# Nanobody substitutions against a DUF6883 protein

The target is a DUF6883 domain-containing protein from a Gemmatimonadota bacterium.

Target sequence: MNRSEAYIADEKLTYLLHDESKNGLFVLLGYDDHNVEDLRRGLLVIVRTQPLTERIATEHGTKYIILGYIDTPSYGLFHLRTVWFVRQGETALRFVTAVPQRS

Starting nanobody, numbered sequentially like the target: QVQLQESGGGLVQAGGSLRLSCAASRSILDIFKVNWYRQPPGMQRELVATIYGNGSTKYADSVKGRFTISRDRARNTVYLQMNSLKPEDTGVYYCNARALDEDTDEVAKYWGQGTQVTVSS

Co-folded model of the target and the binder:
């Protein structure tokens, strides 16, 4: 995998902000459509700078779990568990999701 | 889970002051925001003040300059200092917290039971 090639599709940012399964978490942290590029940058800093926590092989590629903090507009530093995927035969990390990391 | 208990309500004459307390069962630094709402007689609840996890605050226009929301991390409590009270401030005051559910890590809302504030003319 190549961390410098990590990317986040626009629809994943829409998912984080607006999908019912996220229950408004990133909005509560202070993100909206106006500042969503700050969220993108924070997530990319995590994948590019933080150590790998877990590596999970699958039939179609590898999941990478990377923990890190994001400096959020309304809360301050918030600990995230970020999930990335690399297809078999590729090197770029594709963003999948982010959830709260406890403690 | 977050348990909230309000206190400090009562009867006060117009122009007077009260301080409401909202004691939280969990560190207030782990809560995304704490709101004070009020419900005037015969009306729907309305947002009065908010304190966010980073310490920033917001107020309804009707209370700006008279009410102050603050927190005391050592006592795990959020306060609403209410000065220059008016009869229209009468109502049941509720605190509300937005935080993660400790079991599911899903965003949840938690409400206190409310405390009555009555401002007489």
């Amino acid at each position: 995998m190549n961390r410098s090639e990590a990317y986040i599709a626009d629809e994943k940012l829409t998912y984080l902000l607006h999908d019912e399964s996220k229950n408004g978490l990133f909005v509560l942290l202070g993100y909206d459509d106006h500042n969503v590029e700050d969220l993108r940058r924070g997530l990319l800093v995590i994948v590019r700078t933080q150590p790998l926590t877990e590596r999970i092989a699958t039939e179609h590629g590898t999941k990478y779990i990377i923990l890190g903090y994001i400096d959020t507009p309304s809360y301050g530093l918030f600990h995230l568990r970020t999930v990335w995927f690399v297809r078999q035969g590729e090197t770029a990390l594709r963003f999948v999701t982010a959830v709260p990391q406890r403690s | 889970q977050v348990q909230l208990q309000e206190s400090g309500g009562g009867l006060v004459q117009a122009g007077g002051s009260l301080r409401l307390s909202c004691a939280a069962s969990r560190s207030i630094l782990d809560i995304f925001k704490v709101n004070w709402y009020r419900q005037p007689p015969g009306m729907q609840r309305e947002l009065v003040a908010t304190i966010y996890g980073n310490g920033s605050t917001k107020y309804a226009d009707s209370v700006k300059g008279r009410f102050t929301i603050s927190r005391d991390r050592a006592r795990n409590t959020v306060y609403l200092q209410m000065n220059s009270l008016k009869p229209e401030d009468t109502g049941v005051y509720y605190c509300n917290a937005r935080a993660l559910d400790e079991d599911t890590d899903e965003v949840a809302k938690y409400w206190g039971q409310g405390t009555q504030v009555t401002v007489s003319s």

All structures and binding outcomes here are computed, not measured.

## CDR2 and its neighbouring loops

Problem: How does the binder fare with Gly53Phe + Asp105Tyr, in CDR2 and CDR3?

Solution: The variant scores below the starting design. Gly53 originally grazes target Ser74 and Tyr75, and Asp105 rests against target Arg102. With two aromatic rings added, no reliable pose emerges, possibly through crowding.

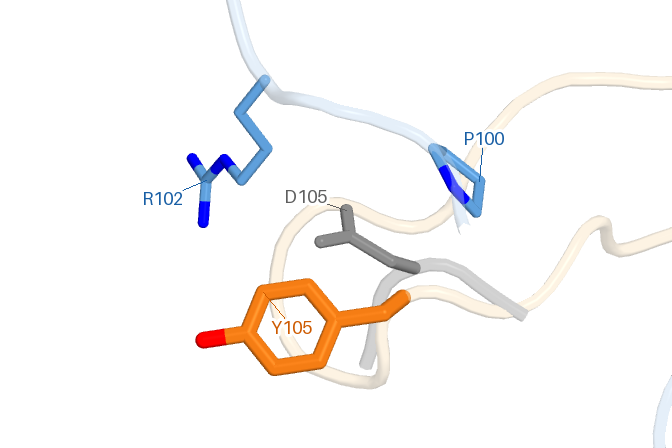
Asp105Tyr, overlaid on the earlier pose near target Pro100 and Arg102, with the old side chain gray, the new orange and target residues blue. These views use one predicted model apiece and draw its polar contacts as dashes; the discussion ignores those that don't recur across predictions.

Problem: What does Tyr52Arg + Gly53Ile do to CDR2?

Solution: It scores far below the start. Both original residues lightly touch target Ser74, and the variant's placement is uncertain. Branched isoleucine may not fit glycine's space.

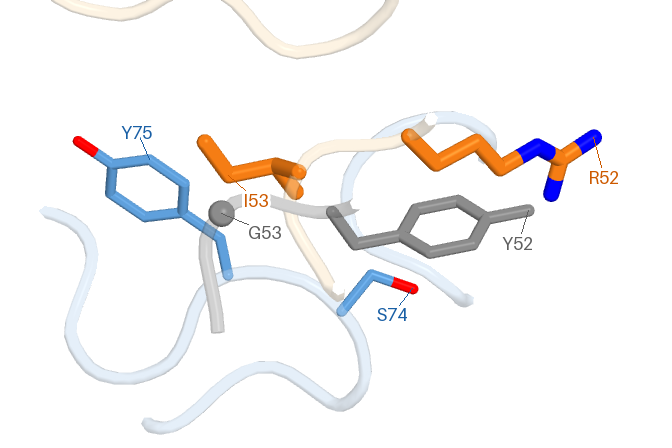
Tyr52Arg + Gly53Ile near target Ser74 and Tyr75.

Problem: What follows from Asp30Arg + Tyr52His, in CDR1 and CDR2?

Solution: The pair is predicted to be tolerated, scoring about level, and is not kept. The pose changes, however: position 30 loses its slight contact with target Tyr75, and position 52 moves from target Ser74 to His18. Similar scores can hide different binding arrangements.

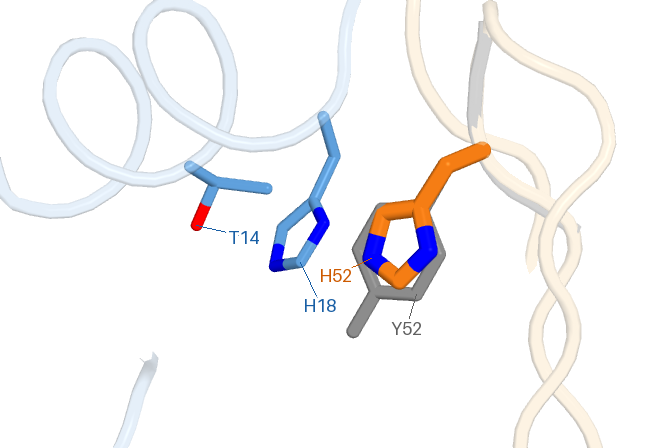
Tyr52His near target Thr14 and His18, with the old binder overlaid on the new pose.

## CDR1 and the target's hydrophobic patch

Problem: How does Asp30Ile + Ile31Tyr fare in CDR1?

Solution: It is predicted to be severely damaging. Both original residues only brush target Tyr75, yet the variant finds no dependable pose. Such light contacts do not explain the loss.

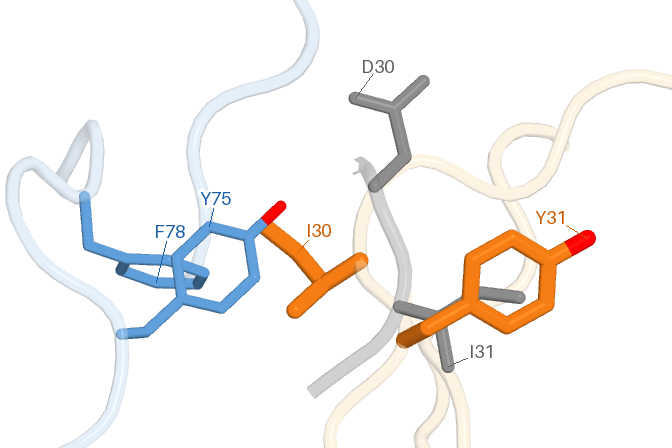
Asp30Ile + Ile31Tyr near target Tyr75 and Phe78.

Problem: What is the effect of Phe32Trp + Gly53Ser?

Solution: The variant scores far below the start, with no settled pose. Binder Phe32 sits against target Leu25, Leu28, Leu29, Tyr75 and Phe78. Tryptophan may overfill this hydrophobic patch, though losing Gly53 could equally be responsible.

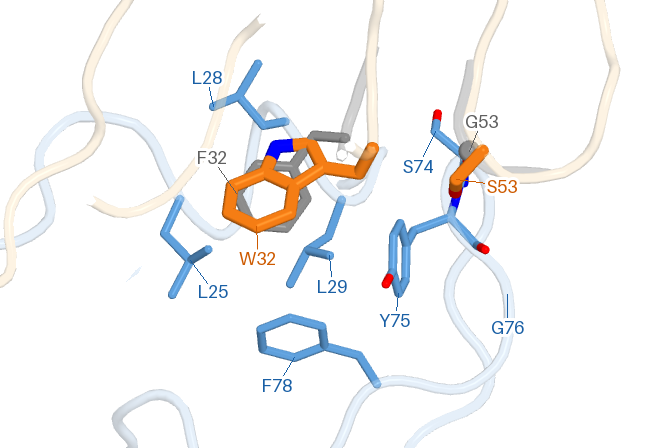
Phe32Trp + Gly53Ser, overlaid on the earlier pose near target Leu25, Leu28, Leu29, Ser74, Tyr75 and Phe78.

Problem: What happens with Leu29Met + Phe32Ile in the binder's CDR1?

Solution: Heavy damage is predicted. Binder Leu29's backbone hydrogen bond to target Tyr75 and Phe32's packing give way to an uncertain pose. Both replacements are hydrophobic, so shape may matter too.

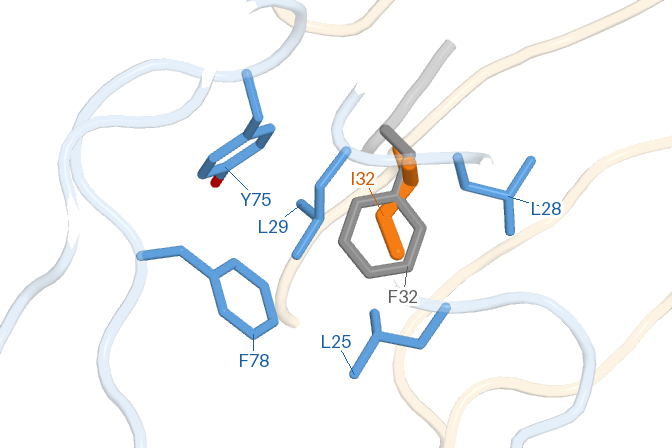
Phe32Ile near target Leu25, Leu28, Leu29, Tyr75 and Phe78.

## The target's Ser74 and Asn23 loops

Problem: How does Gly53Tyr + Asp105Ile compare with the start?

Solution: It scores far below it, without a trustworthy pose. Another large residue replaces glycine beside target Ser74, while position 105 loses its negative charge beside Arg102. Their effects cannot be separated.

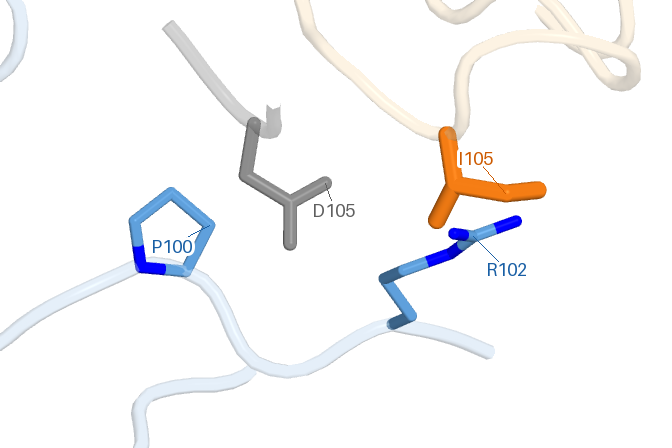
Asp105Ile, overlaid on the earlier pose near target Pro100 and Arg102.

Problem: What comes of Ile31Val + Asn54Thr?

Solution: The pair is predicted to be strongly damaging, and no clear pose results. Binder Asn54 hydrogen-bonds to the backbones of target Pro73 and Ser74 and packs against Ser74 and Tyr75. Threonine may not reproduce that geometry, although trimming Ile31 could contribute.

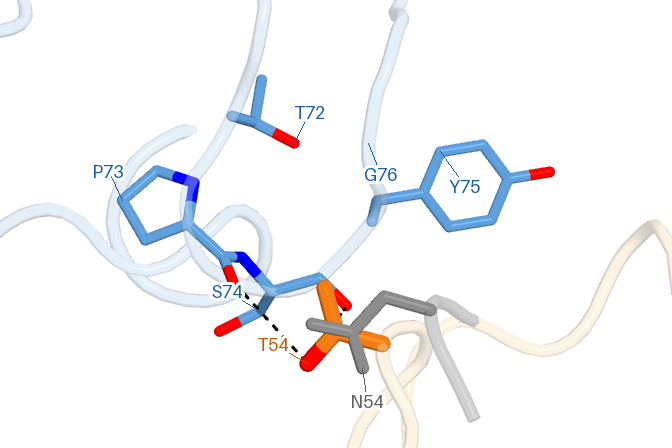
Asn54Thr near target Pro73, Ser74 and Tyr75.

Problem: What does Asp103Gly + Glu106Asn do in CDR3?

Solution: It scores above the start and becomes the best design so far. Neither original residue holds a steady target contact, and afterwards only Asn106 grazes target Asn23. Contacts explain little; reduced negative charge or a more flexible loop may help.

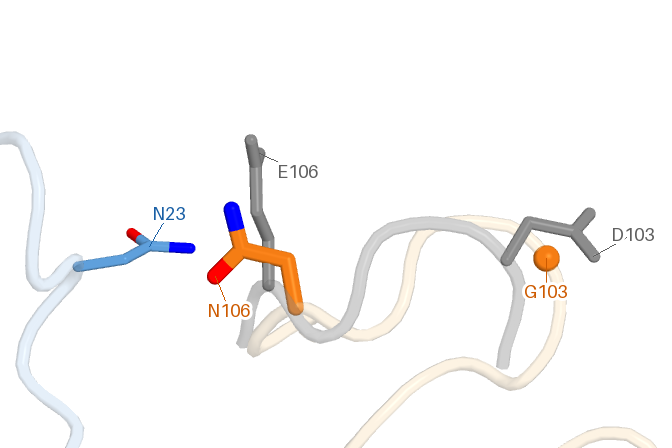
Asp103Gly + Glu106Asn near target Asn23.

Problem: On this new background, how does Ile31Leu + Asn106Ser fare?

Solution: It scores below the best design so far. Position 31 still brushes target Tyr75 and position 106 still brushes Asn23, so the contacts leave the decline unexplained.

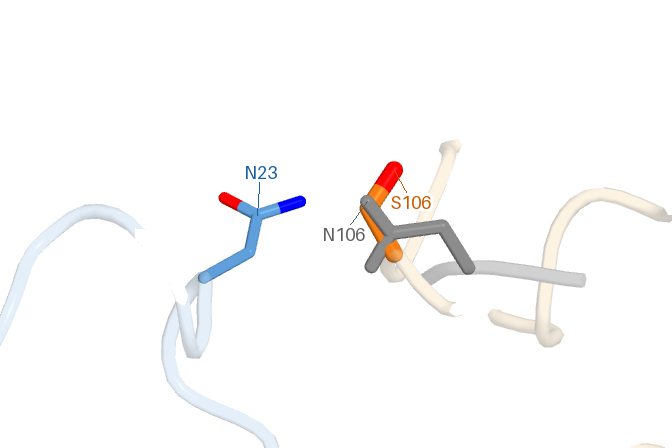
Asn106Ser near target Asn23.

Problem: What is the result of Asn54Ser + Val107Gln?

Solution: Severe damage is predicted, with no reliable pose. Serine shortens position 54 at the target's Ser74 loop. In the starting model, binder Val107 bonds through its backbone to target Asn23 and packs against Asn23, Leu25 and Leu28, where polar glutamine may suit the leucines poorly.

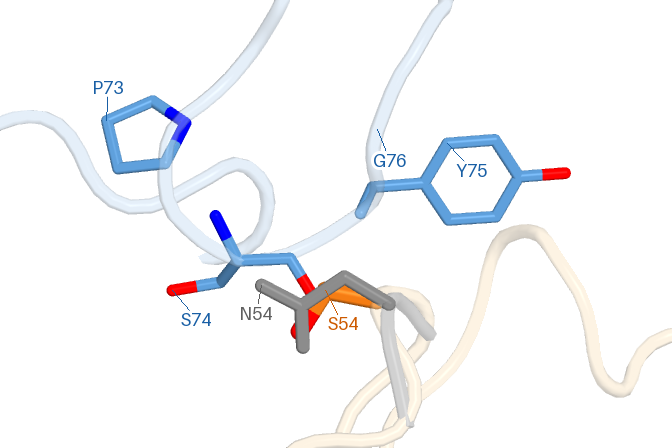
Asn54Ser, overlaid on the earlier pose near target Pro73, Ser74 and Tyr75.

Problem: How does CDR2 respond to Tyr52His + Gly53Phe?

Solution: The variant scores far below the best design so far and cannot be placed confidently. Beforehand, Tyr52 packs against target Ser74 and Gly53 forms a backbone-to-backbone hydrogen bond with it. Since His52 was tolerated earlier, albeit in another pose, suspicion falls on Phe53.

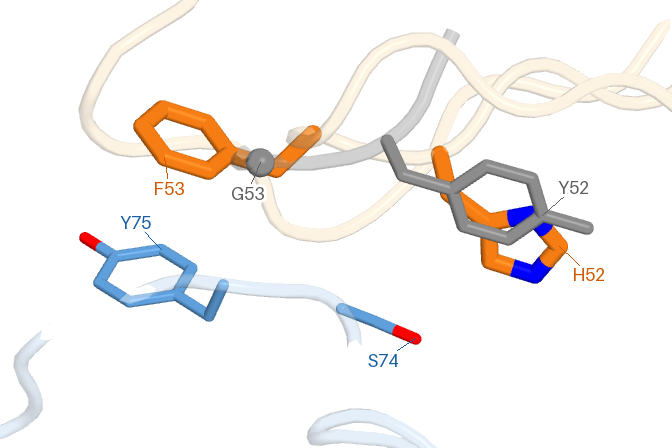
Tyr52His + Gly53Phe near target Ser74 and Tyr75.

## Around target Tyr75, Leu28 and Arg102

Problem: What does Asp30Glu + Phe32Leu do?

Solution: It is predicted to be damaging, leaving the pose uncertain. In the best design so far, Asp30 hydrogen-bonds to target Tyr75 and Phe32 covers the hydrophobic patch. Lengthening one while shrinking the other may unsettle CDR1, but neither is tested alone.

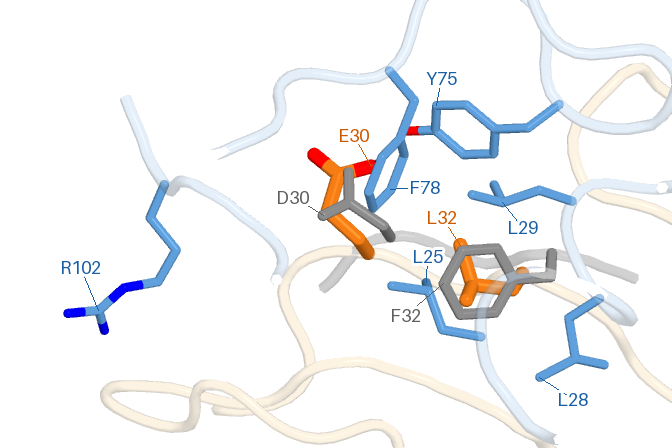
Asp30Glu + Phe32Leu near target Leu25, Leu28, Leu29, Tyr75, Phe78 and Arg102.

Problem: How does Asp30Gln + Tyr52Arg fare?

Solution: The pair is predicted to be advantageous and is carried forward. Position 30 trades its hydrogen bond for light contact with target Tyr75 and Phe78, and Arg52 only grazes Leu28 and Ser74. Meanwhile, binder Arg98 gains a hydrogen bond to target Asn23's backbone, so the benefit may be indirect. Arg52's earlier poor showing now points toward its partner, Ile53.

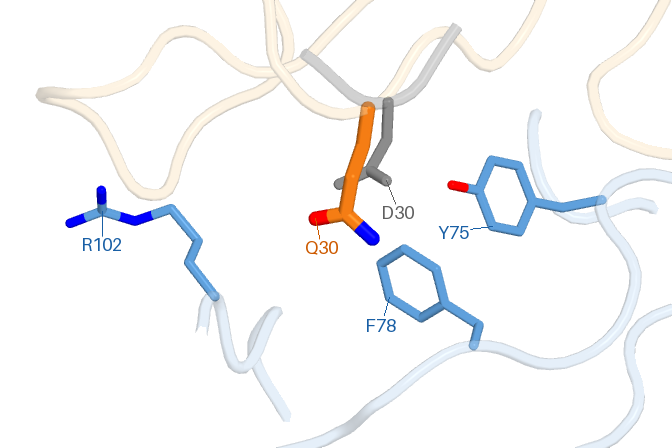
Asp30Gln near target Tyr75, Phe78 and Arg102.

Problem: What follows from Leu29Met + Arg98Gly in the binder?

Solution: The variant scores far below the best design so far, with no dependable pose. Glycine removes the side chain that bonds to target Asn23 and lies against Leu28. That is a plausible cause, though Met29, replacing a leucine that skims target Arg102, also appeared in an earlier losing variant.

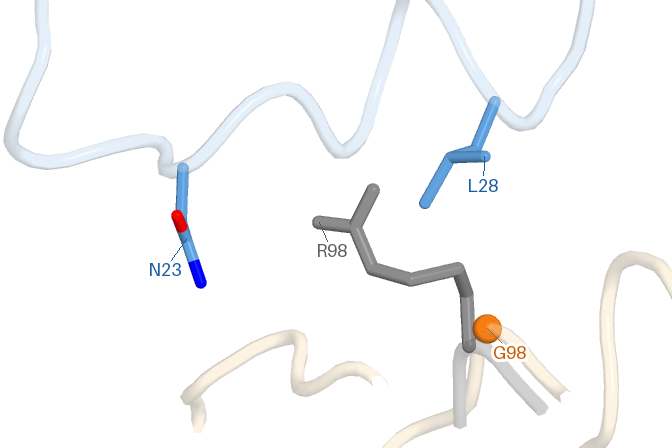
Arg98Gly near target Asn23 and Leu28.

Problem: What is the effect of Lys33Met + Asp105Thr?

Solution: It scores above the best design so far and takes its place. Met33, like the lysine, lightly touches target Leu28, and an uncharged side chain may suit that neighbour better. Thr105 packs against target Arg102 where aspartate formed a salt bridge, so that bridge appears dispensable.

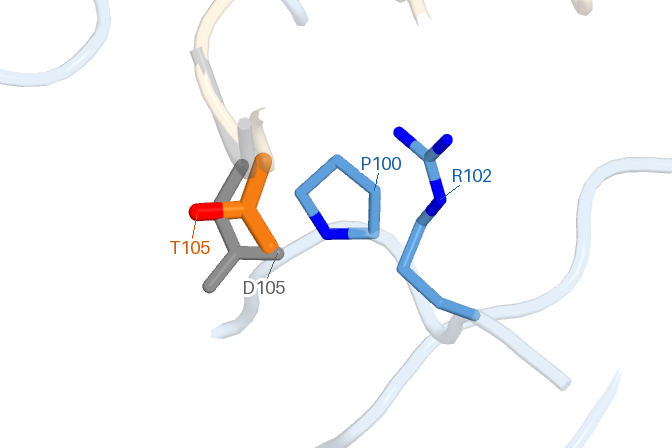
Asp105Thr near target Pro100 and Arg102.

Problem: What happens with Gly53Asp + Arg98Val?

Solution: A large loss is predicted, and the pose becomes unreliable. Aspartate may disturb the backbone pairing with target Ser74, while valine cannot make arginine's side-chain hydrogen bond to Asn23.

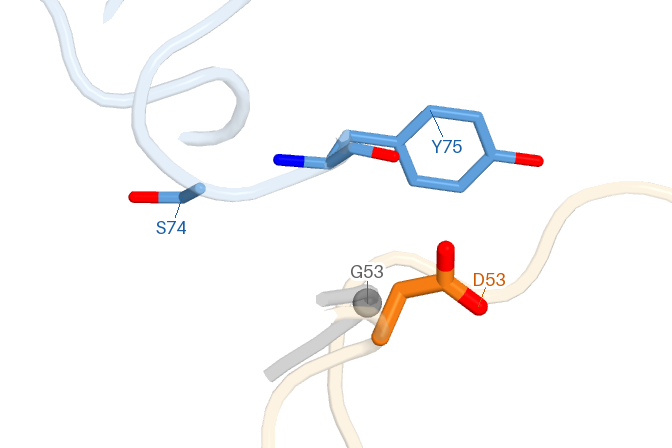
Gly53Asp near target Ser74 and Tyr75.

Problem: How does Phe32Leu + Asp101Pro fare, in CDR1 and CDR3?

Solution: It is predicted to be advantageous and becomes the best design so far. Leu32 keeps only target Leu28 and Tyr75 from phenylalanine's broader contacts. Position 101, previously without a steady contact, now bonds through its backbone to target Arg102, perhaps because proline stiffens CDR3. Binder Gln30 also gains a hydrogen bond to Arg102, while Arg52 and Leu100 settle against target Ser74 and Phe78, respectively. Leu32 lost earlier alongside Glu30, so context seems to matter.

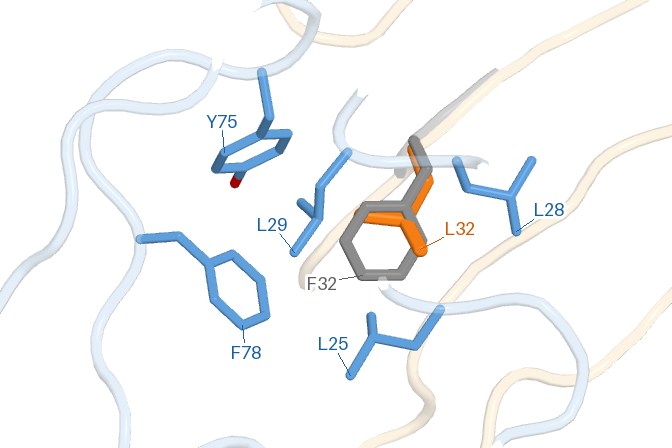
Phe32Leu near target Leu25, Leu28, Leu29, Tyr75 and Phe78.

Problem: What does Leu29Ser + Leu32Phe do in the binder's CDR1?

Solution: It is predicted to be tolerated, scoring about the same, and is not adopted. Phe32 regains its broad packing, and position 29 exchanges a light touch on target Arg102 for a hydrogen bond to target Ser103. Binder Gln30 and Thr104 lose their bonds to Arg102, perhaps cancelling those gains.

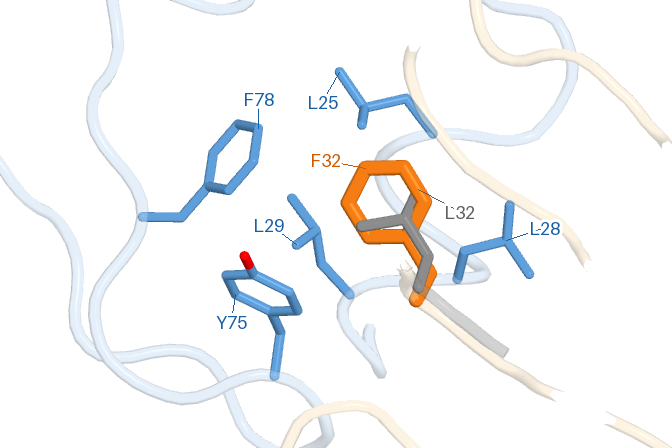
Leu32Phe near target Leu25, Leu28, Leu29, Tyr75 and Phe78.

## The whole interface

The best design overall carries Asp30Gln + Phe32Leu + Lys33Met + Tyr52Arg + Asp101Pro + Asp103Gly + Asp105Thr + Glu106Asn. It scores far above the start, with a confidently modelled interface.

Final sequence: QVQLQESGGGLVQAGGSLRLSCAASRSILQILMVNWYRQPPGMQRELVATIRGNGSTKYADSVKGRFTISRDRARNTVYLQMNSLKPEDTGVYYCNARALPEGTTNVAKYWGQGTQVTVSS

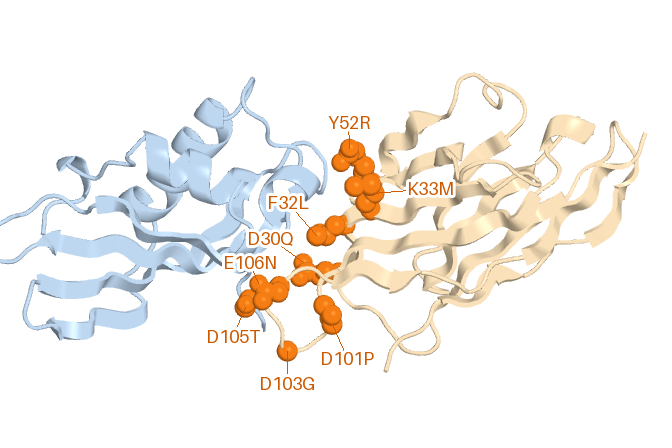
The final complex, with the target pale blue, the binder pale orange and side chains that differ from the start as orange spheres.

Because substitutions come in pairs, individual preferences remain inferences. At the target's Pro73–Tyr75 loop, the predictions favor binder Gly53 and Asn54, which hydrogen-bond to its backbone, with Arg52 packing alongside. Around target Leu25, Leu28 and Tyr75, they favor hydrophobic side chains: leucine or phenylalanine at binder position 32, methionine at 33 and valine at 107. Binder Arg98 supplies both packing on Leu28 and a hydrogen bond to Asn23.

Target Arg102 is best served in these models by hydrogen bonds, from binder Gln30 and the backbones of Leu100, Pro101 and Thr104, with no salt bridge required. Nearby, binder Leu100 packs against target Phe78 and Pro100, and Thr105 against Pro100. The predictions favor a less acidic CDR3 and argue against replacing Gly53, Asn54 or Arg98, since every variant that does so scores lower.